Computed effects of sequence changes in a nanobody directed at the cyanophage Pam3 baseplate plug protein gp18

The target is the cyanophage baseplate Pam3 plug gp18 domain-containing protein; the sequence used here may be a single domain of it.

Target sequence: MNLQEIPLTPNNQHFSITLAGQLLNMRIIWRDAAGWVMDLMNSADEVLISGAPLVPGVDLLAQYKHLGIKGALVVAVENTAEQYPSKTNLGLASHLYFIPESP

Starting nanobody, numbered like the target sequentially from the first residue shown: QVQLQESGGGLVQPGGSLRLSCAASGLPIARSIGSWYRQAPGKERELVATTFLIAKYTQYADSVKGRFTISRDNAKNTVSLQMNSLKPEDTAVYYCNLERFRRPGGDGYWGQGTQVTVSS

This is the structural model for those sequences.
């Protein structure tokens, strides 16, 4: 399994990343009511996914398979009593992973 | 240090069931990505099922969805695969794989495999 950890910090952030060979831009922003949310853009900054909450238990790409990104984006929170990444634990005790479908 | 013991393989008729178990020592399964792979003779090893507990994430190969269920027992530090409605095409050596969640990207740890044969 070629699990890819996407390194995050507990800050609003915007960066380039390659997922399954596709160059993308990712933005992670804290929103008070929704917690951490992800936007995903193509390399030309056209929005592909807007406002996807970082929550465990789902593939964040599940409704976006038409984008051709071959894999799953999943959120892990080390303290299983917590339902979501906290404002202060993103990238520390909570993590974002890409799980490629594999060739 | 890390050791995986697979068990539960065998010979079964089509439509039957088997339960595979992977007992781990040296690596807590609660903080690991657990997977079952299989390899038929002359074919590439393929992913069957994955469980990633702290992500509450489970994935199955399309060919086994609805028939196989991956599960874990934290008290016994065991990952299991319940295989129902078995078909001859499920015949393979089944391998358990465990990978640490904090340092992914390696091969992880592998068991030696257990043979599953589905034949009338």
């Amino acid at each position: 399994m070629n699990l890819q950890e996407i390194p995050l910090t507990p800050n609003n952030q915007h960066f380039s990343i390659t997922l399954a060979g596709q160059l993308l831009n990712m933005r992670i922003i804290w929103r008070d009511a929704a917690g951490w949310v992800m936007d995903l853009m193509n390399s030309a900054d056209e929005v592909l996914i807007s406002g996807a909450p970082l929550v465990p238990g789902v593939d964040l790409l599940a409704q976006y398979k038409h984008l051709g990104i071959k894999g799953a984006l999943v959120v892990a929170v080390e303290n299983t009593a917590e339902q979501y990444p906290s404002k202060t634990n993103l990238g520390l005790a909570s993590h974002l992973y890409f799980i490629p479908e594999s060739p | 240090q890390v050791q995986l013991q697979e068990s539960g393989g065998g010979l079964v008729q089509p439509g039957g069931s088997l339960r595979l178990s992977c007992a781990a020592s040296g690596l807590p399964i609660a903080r690991s990505i657990g997977s079952w792979y299989r390899q038929a003779p002359g074919k590439e090893r393929e992913l069957v099922a994955t469980t990633f507990l702290i992500a509450k994430y489970t994935q199955y190969a399309d060919s086994v969805k609805g028939r196989f269920t991956i599960s874990r027992d934290n008290a016994k530090n065991t990952v299991s695969l319940q295989m129902n409605s078995l078909k001859p095409e499920d015949t393979a050596v089944y391998y358990c794989n465990l990978e640490r969640f904090r340092r992914p990207g390696g091969d992880g740890y592998w068991g030696q495999g257990t043979q599953v044969t589905v034949s009338s």

The structures and the effects on binding described below all came from computer prediction; they are plausible estimates, and nothing was measured.

Trial 1 changed Phe101 to Ala in CDR3 of the binder. In the starting design the Phe101 side chain lay against the target's Glu78 and His95, while its backbone hydrogen-bonded to the target's Tyr97. The variant came out behind in the prediction, so the starting design remained the running best. Ala101 kept the backbone hydrogen bond to Tyr97 but lost the contacts with Glu78 and His95, and the binder's Arg102 gained a salt bridge with Glu78. The likely reason is the loss of the large aromatic surface, which the new salt bridge did not appear to offset.

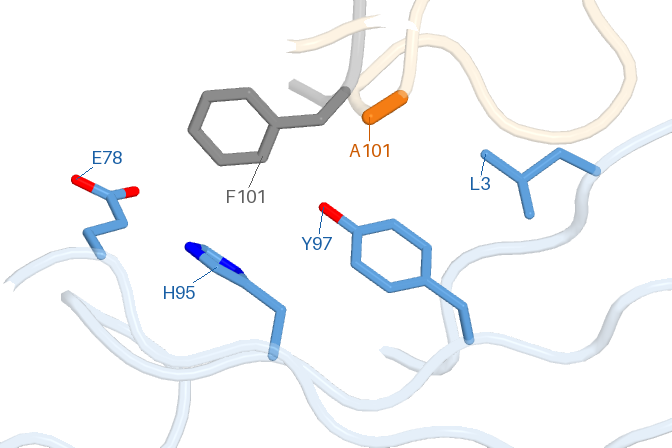
Close-up of the Phe101 to Ala change, with the old side chain in gray, the new one in orange and target residues Leu3, Glu78, His95 and Tyr97 in blue. Here and below, any dashes link polar atoms that lie close in one sampled model; the text follows the consensus of the predictions, so the two can differ.

Trial 2 changed Pro104 to Tyr, also in CDR3. Pro104 had rested against the target's Leu3, a small nonpolar contact. Predicted binding was much weaker, and the change was not kept. The model gave no reliable placement for the variant, so its contacts cannot be read. One possibility is that Tyr, much bulkier than Pro, did not fit at this point of the loop.

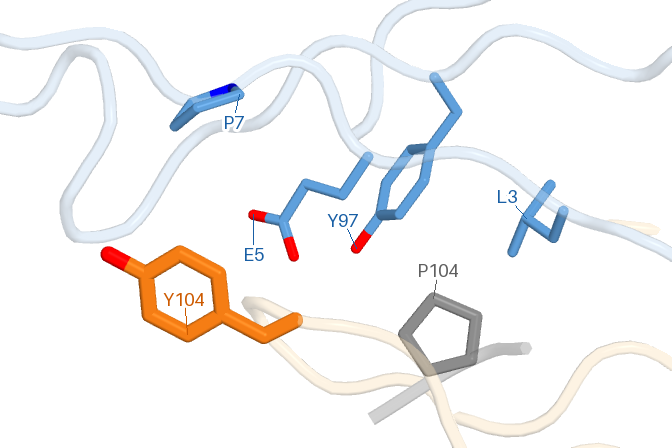
Close-up of the Pro104 to Tyr change, the variant laid onto the earlier design's pose, with target residues Leu3, Glu5, Pro7 and Tyr97.

Trial 3 made four changes to the starting design at once: Tyr57 to Trp in CDR2, and Phe101 to His, Arg102 to Gly and Gly105 to Ala in CDR3. Tyr57 had lain across the target's Ala72, Val74 and Ile99. Phe101 had the contacts described in trial 1, Arg102 came only loosely near Glu5, Glu78 and Tyr97, and Gly105 just reached Leu3. The combination underperformed the running best in silico and was dropped. No dependable pose was obtained, and because the four changes were made together, the loss cannot be assigned to any one of them.

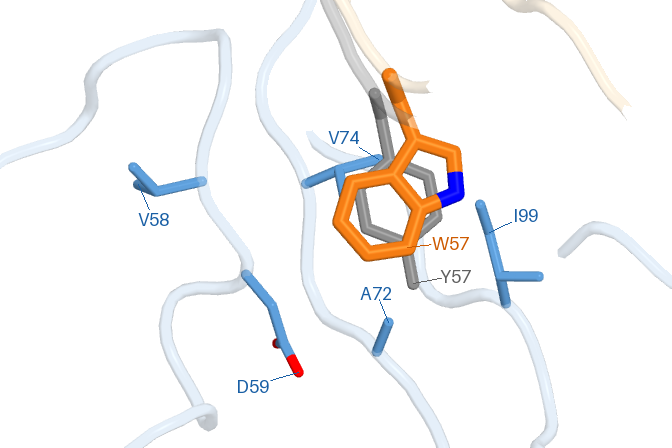
Close-up of the Tyr57 to Trp change, with target residues Val58, Asp59, Ala72, Val74 and Ile99.

Trial 4 changed Gly105 to Met in CDR3. Gly105, which has no side chain beyond a hydrogen, had made only slight contact with Leu3 of the target. Predicted affinity fell, and the starting design stayed in place. Met105 found no lasting contact with the target. Its neighbor Pro104 lost its hold on Leu3, although Arg102 again formed a salt bridge with Glu78. The long side chain may have disturbed the loop without gaining a surface of its own to cover.

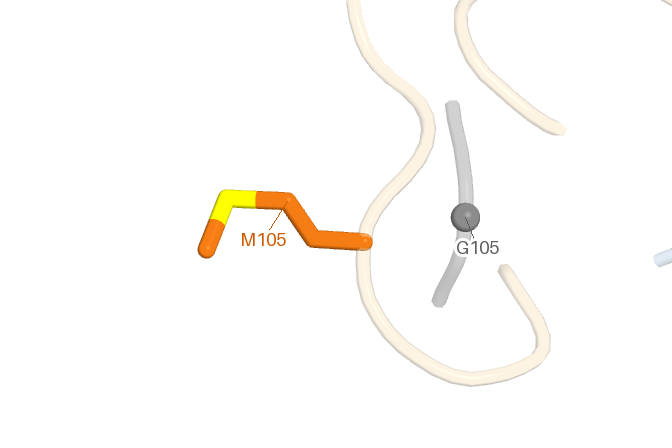
Close-up of the Gly105 to Met change, the old binder laid onto the new pose, with no target residue close enough to be drawn.

Trial 5 changed Thr50 to Asn in CDR2. Thr50 had sat against the target's Met1. The variant was behind the running best in the prediction and was not carried forward. Asn50 kept only a marginal contact with Met1, and the backbone-to-backbone hydrogen bond between the binder's Ile54 and the target's Val77 disappeared, while Arg102 gained its salt bridge with Glu78. Asn is more polar than Thr and lacks its methyl group, which probably made it a poorer partner for the nonpolar Met1 side chain.

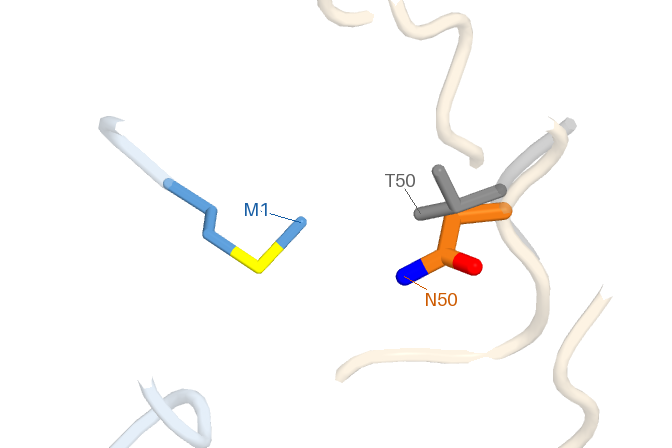
Close-up of the Thr50 to Asn change, with target residue Met1.

Trial 6 changed Ile54 to Val in CDR2. Ile54 had placed its side chain against the target's Ala76 and shared a backbone-to-backbone hydrogen bond with Val77. Predicted affinity was essentially unchanged, and the starting design was retained. Val54 made the same two contacts. Val is also a branched, nonpolar residue, only one carbon smaller, so it probably met the same need beside Ala76.

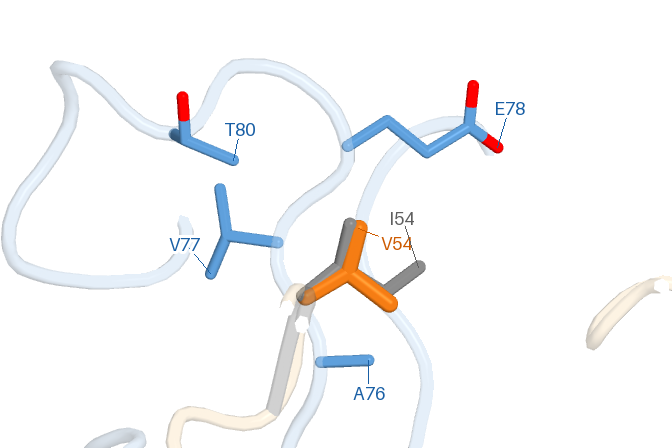
Close-up of the Ile54 to Val change, with target residues Ala76, Val77, Glu78 and Thr80.

Trial 7 returned to Phe101, this time changing it to Pro. The starting contacts were those of trial 1: the side chain against Glu78 and His95, and the backbone hydrogen-bonded to Tyr97. The variant came out behind, and the running best did not change. Pro101 touched Tyr97, but the hydrogen bond to that residue was gone, as were the contacts with Glu78 and His95. Pro104 also lost Leu3, while Arg102 paired with Glu78. As with Ala, a smaller side chain without an aromatic ring probably covered less of the target.

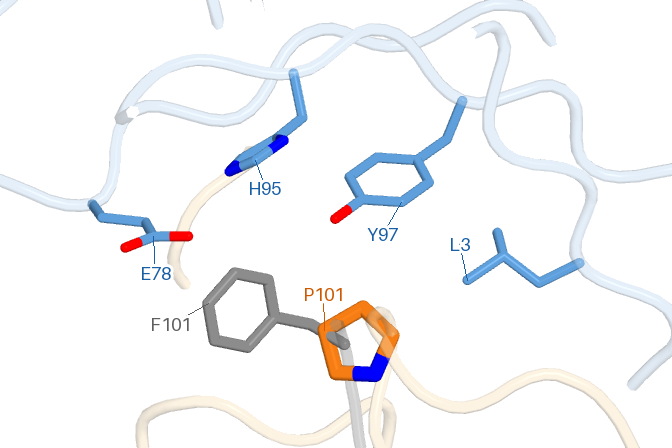
Close-up of the Phe101 to Pro change, with target residues Leu3, Glu78, His95 and Tyr97.

Trial 8 changed Ala55 to Tyr in CDR2. Ala55 had fitted against the target's Val74 and Ala76, with a backbone-to-backbone hydrogen bond to Gly57. Predicted affinity was far lower, and the change was rejected. The variant could not be placed with any confidence. Ala55 lay close to the target through both its side chain and its backbone, so the likeliest reason is that there was no room for a large ring.

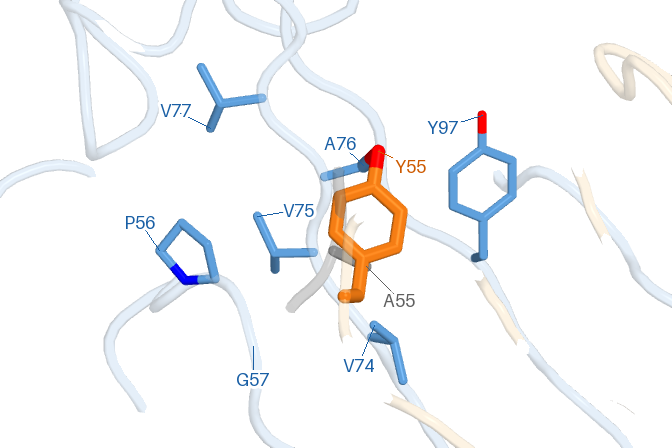
Close-up of the Ala55 to Tyr change, with target residues Pro56, Gly57, Val74, Val75, Ala76, Val77 and Tyr97.

Trial 9 combined four changes to the starting design: Thr50 to Ile, Ile54 to Leu and Ala55 to Val in CDR2, and Phe101 to Arg in CDR3. Between them, the original residues had contacted Met1 (Thr50), Ala76 and Val77 (Ile54), Gly57, Val74 and Ala76 (Ala55), and Glu78, His95 and Tyr97 (Phe101). The variant did much worse than the running best in silico, and none of the four was kept. No trustworthy pose was available, and the trial does not show which change did the harm.

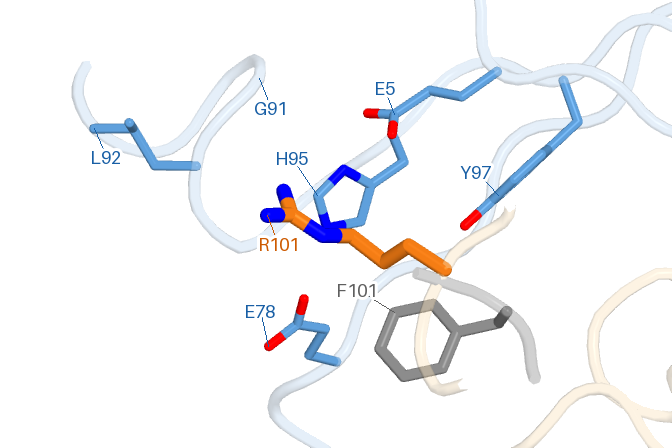
Close-up of the Phe101 to Arg change, with target residues Glu5, Glu78, Gly91, Leu92, His95 and Tyr97.

Trial 10 also made four changes: Ile33 to Leu in CDR1, Ala55 to Leu and Lys56 to Gly in CDR2, and Phe101 to Pro in CDR3. Ile33 had nestled against the target's Met1 and Leu3, and Lys56 had grazed Pro56, Gly57 and Glu82. Ala55 and Phe101 had the contacts already given. Predicted binding was far weaker, so the starting design carried on. The pose was again unreliable. Pro101 had already fallen behind alone, but the larger drop here cannot be divided among the other three changes.

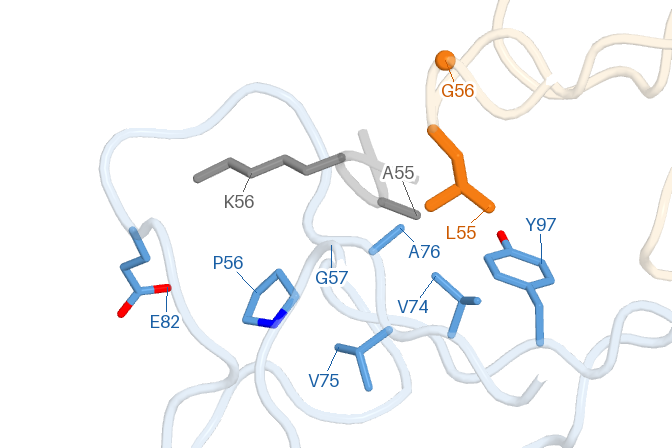
Close-up of the Ala55 to Leu and Lys56 to Gly changes, with target residues Pro56, Gly57, Val74, Val75, Ala76, Glu82 and Tyr97.

Trial 11 replaced Arg31 with Ile in CDR1, and Phe52 with Met, Ile54 with Leu and Ala55 with Ser in CDR2. Arg31 had formed a salt bridge with the target's Glu78, and Phe52 had lain against Val74 and Tyr97; Ile54 and Ala55 were as before. In the prediction this variant finished far behind, and all four changes were discarded. With no secure pose and four changes together, the contacts offer no explanation.

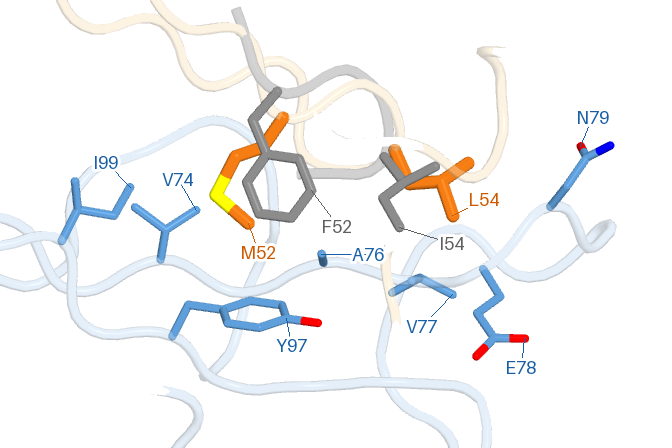
Close-up of the Phe52 to Met and Ile54 to Leu changes, with target residues Val74, Ala76, Val77, Glu78, Asn79, Tyr97 and Ile99.

Trial 12 changed Arg31 and Ile33 to Ser in CDR1, and Arg102 to Glu and Gly106 to Leu in CDR3. Arg31 held its salt bridge with Glu78, Ile33 covered Met1 and Leu3, Arg102 hovered near Glu5, Glu78 and Tyr97, and Gly106 lightly met Met1. Predicted affinity dropped sharply, and the running best was unchanged. The model did not settle on a pose. Placing a negative Glu near the target's acidic Glu5 and Glu78 looks unfavorable, but its share of the loss is unknown.

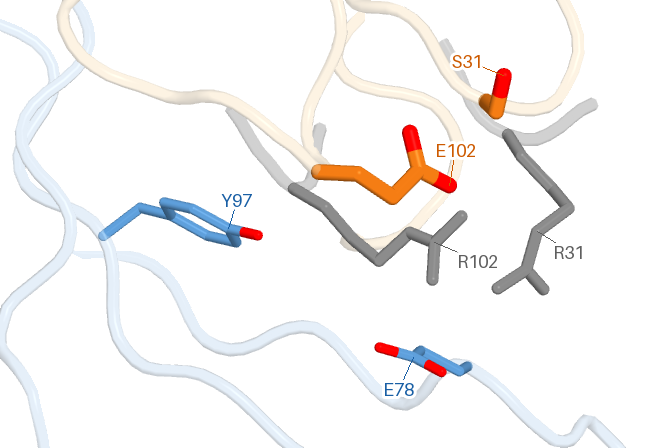
Close-up of the Arg102 to Glu and Arg31 to Ser changes, with target residues Glu78 and Tyr97.

Trial 13 changed Arg31 alone, to Pro. The residue being replaced was the one that formed the salt bridge with Glu78. The variant greatly underperformed the running best in silico and was set aside. No firm pose was predicted. Pro restricts the backbone, so it may have forced CDR1 out of a suitable shape.

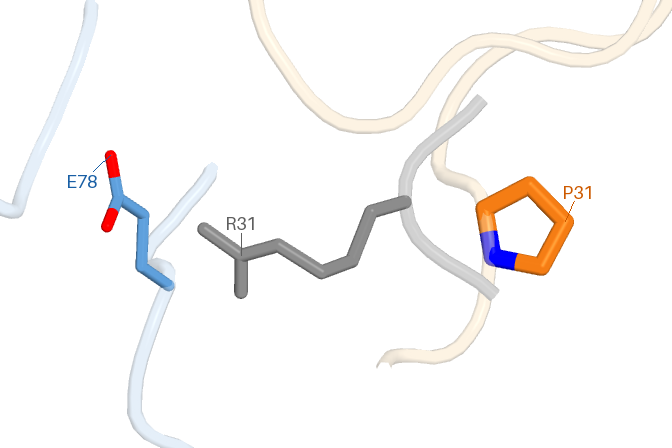
Close-up of the Arg31 to Pro change, with target residue Glu78.

Trial 14 changed the same Arg31 to Leu, again in place of the salt bridge with Glu78. This variant came out ahead in the prediction and became the running best, so Leu31 was carried forward. Leu31 itself made no lasting contact with the target. Elsewhere, the side chain of the binder's Asn97 hydrogen-bonded to the backbone of Met1, Asp107 formed a backbone-to-backbone hydrogen bond with Met1, and Arg102 formed a salt bridge with Glu78, although Phe101 no longer touched Glu78. Arg102 probably took over the charge pairing, leaving Arg31 dispensable.

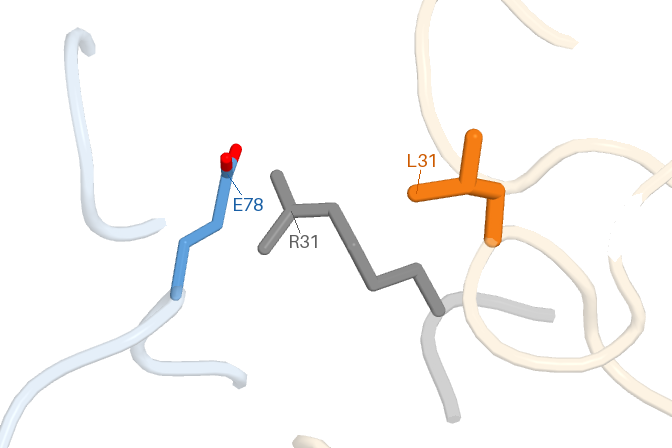
Close-up of the Arg31 to Leu change, with target residue Glu78.

Trial 15, built on the Leu31 design, changed Gly106 to Phe in CDR3. Gly106 had only skimmed the target's Met1 and Asn2. Predicted binding was weaker, and Gly106 was retained. The binder shifted on the target. Phe106 had no stable contact there, and the hydrogen bonds from Asn97 and Asp107 to Met1 were lost, although Phe52 now touched Leu3. The bulky ring probably displaced the loop from Met1.

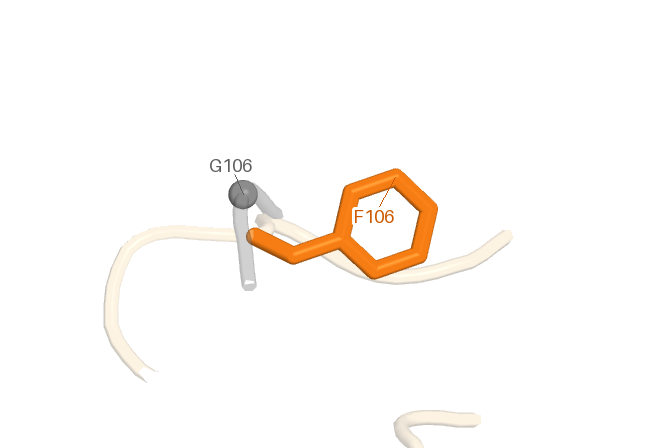
Close-up of the Gly106 to Phe change, the old binder laid onto the new pose, with no target residue close enough to be drawn.

Trial 16 changed Arg100 to Tyr in CDR3. Arg100 had made only a faint contact with Leu3. The prediction put the variant level with the running best, which was kept. Tyr100 had no steady contact. The Asn97 and Asp107 bonds to Met1 were lost, but Phe101 met Glu78, Pro104 met Tyr97, and Gly105 formed a backbone-to-backbone hydrogen bond with Leu3. These gains and losses may have roughly cancelled.

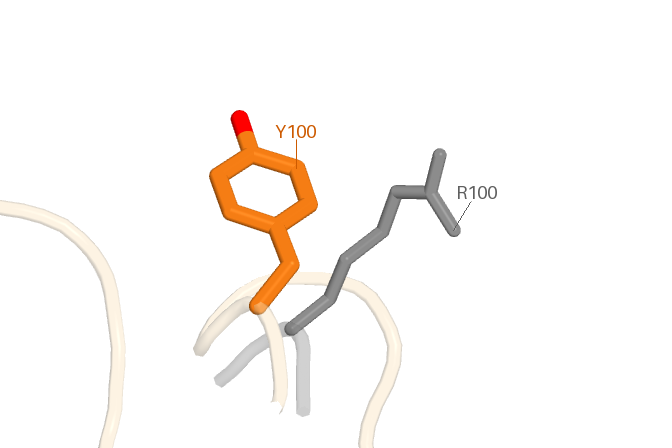
Close-up of the Arg100 to Tyr change, with no target residue close enough to be drawn.

Trial 17 changed Ile33 to Leu in CDR1. In the Leu31 design, Ile33 lay against Met1, Leu3 and Ile99 of the target. The variant was behind in the prediction and was not adopted. Leu33 touched the same three residues, so its own contacts do not explain the result. Around it, Phe52 lost Val74 and the Asn97 and Asp107 bonds to Met1 vanished, while Tyr37 and Leu47 gained contacts with Met1 and Phe101 with Glu78.

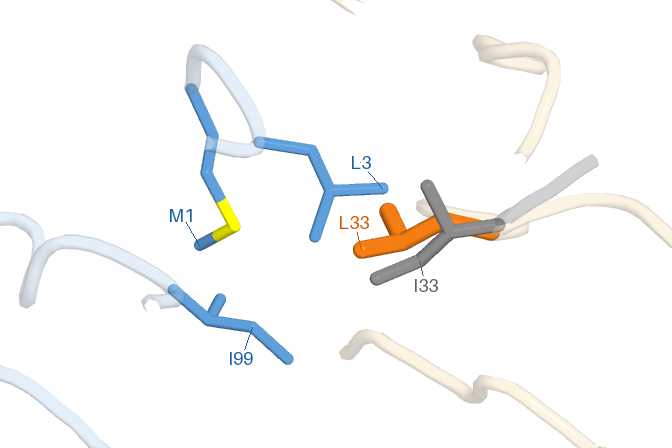
Close-up of the Ile33 to Leu change, with target residues Met1, Leu3 and Ile99.

Trial 18 made four changes to the Leu31 design: Ile33 to Leu and Gly34 to Met in CDR1, and Phe101 to Ala and Gly106 to Phe in CDR3. Ile33 and Gly106 had the contacts just described, Gly34 had no steady contact, and Phe101 met Tyr97 through both its side chain and a backbone hydrogen bond. Predicted affinity rose, and all four changes entered the new running best. Leu33 kept its three neighbors, Ala101 still touched Tyr97, and Met34 and Phe106 had no steady contact. The Tyr37 side chain hydrogen-bonded to the backbone of Met1, and Leu47 reached the Met1 side chain. Phe52 lost Val74, Asn97 lost Met1, and Arg102 lost its salt bridge with Glu78. Leu33 and Phe106 had each fallen behind alone, as had Ala101 in the starting design, so the gain belongs to the combination, and the contacts do not show how it arose.

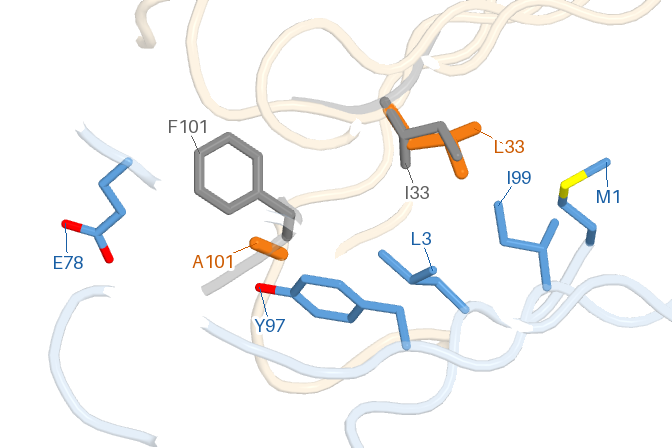
Close-up of the Phe101 to Ala and Ile33 to Leu changes, with target residues Met1, Leu3, Glu78, Tyr97 and Ile99.

Trial 19 changed Gly108 to Glu in CDR3 of that design. Gly108 had no steady contact with the target. The variant outperformed the running best in silico and replaced it. Glu108 only brushed Met1 and Asn2, but the binder's Arg103 now formed a salt bridge with Glu5 and its side chain hydrogen-bonded to the backbone of Gly91. The gain probably came mainly through Arg103, whose positive charge suits Glu5, though how Glu108 promoted this is not clear.

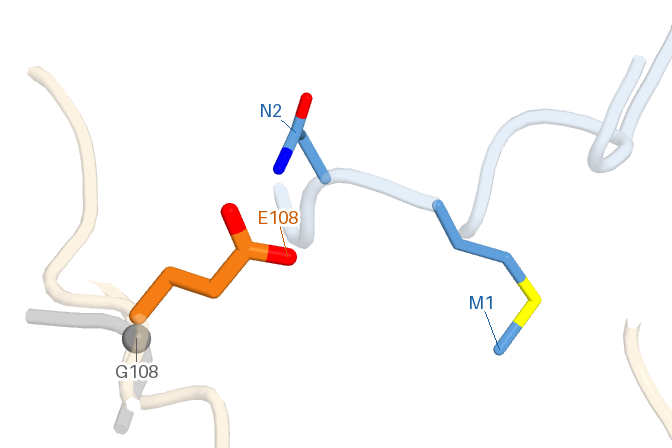
Close-up of the Gly108 to Glu change, with target residues Met1 and Asn2.

The trial 19 variant was the best design overall, with predicted binding far stronger than that of the starting design. It carries Leu31, Leu33, Met34, Ala101, Phe106 and Glu108.

Final nanobody: QVQLQESGGGLVQPGGSLRLSCAASGLPIALSLMSWYRQAPGKERELVATTFLIAKYTQYADSVKGRFTISRDNAKNTVSLQMNSLKPEDTAVYYCNLERARRPGFDEYWGQGTQVTVSS

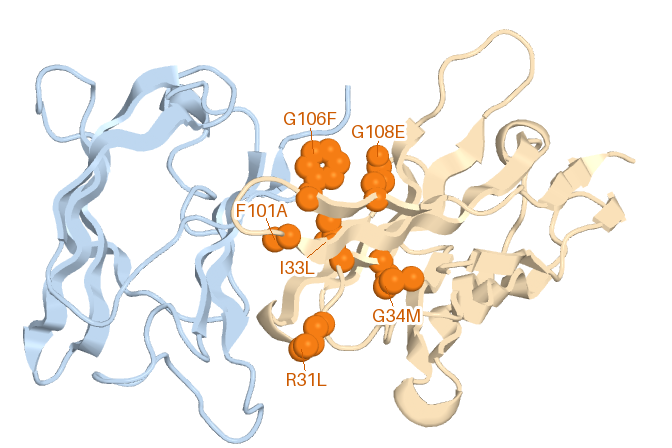
The whole final complex, with the target in pale blue, the binder in pale orange and the side chains that differ from the start as orange spheres.

Taken together, the predictions favor a binder that covers a largely nonpolar surface, formed by the target's Met1, Leu3, Ala72, Val74, Ala76, Tyr97 and Ile99, and adds a positive charge for Glu5. In CDR2, position 54 wants a branched aliphatic residue, Ile or Val. Position 55 wants to stay small: Tyr was strongly disfavored, and Ser, Val and Leu appeared only in combinations that failed. Thr50 was preferred to Asn beside Met1. Phe52 and Tyr57 supply aromatic surface in the final design, but their replacements were never tested alone. In CDR1, position 33 suits an aliphatic residue, with Ile or Leu favored according to the surrounding sequence. Position 31 accepted Leu but not Pro, and needs no charge.

In CDR3, Arg103 is worth keeping for Glu5 and Gly91, and Glu108 for the contacts that came with it. Pro104 and Gly105 are best left alone, since a large residue at either was unfavorable. Positions 101 and 106 depend on context: Phe101 and Gly106 were preferred when changed singly, yet Ala101 and Phe106 belong to the best design. A salt bridge from Arg102 to Glu78 is no guide by itself, because it appeared in several weaker variants and is absent from the final interface. The predictions advise against bulk at position 55, Pro at position 31 and, more tentatively, added negative charge near Glu5 and Glu78.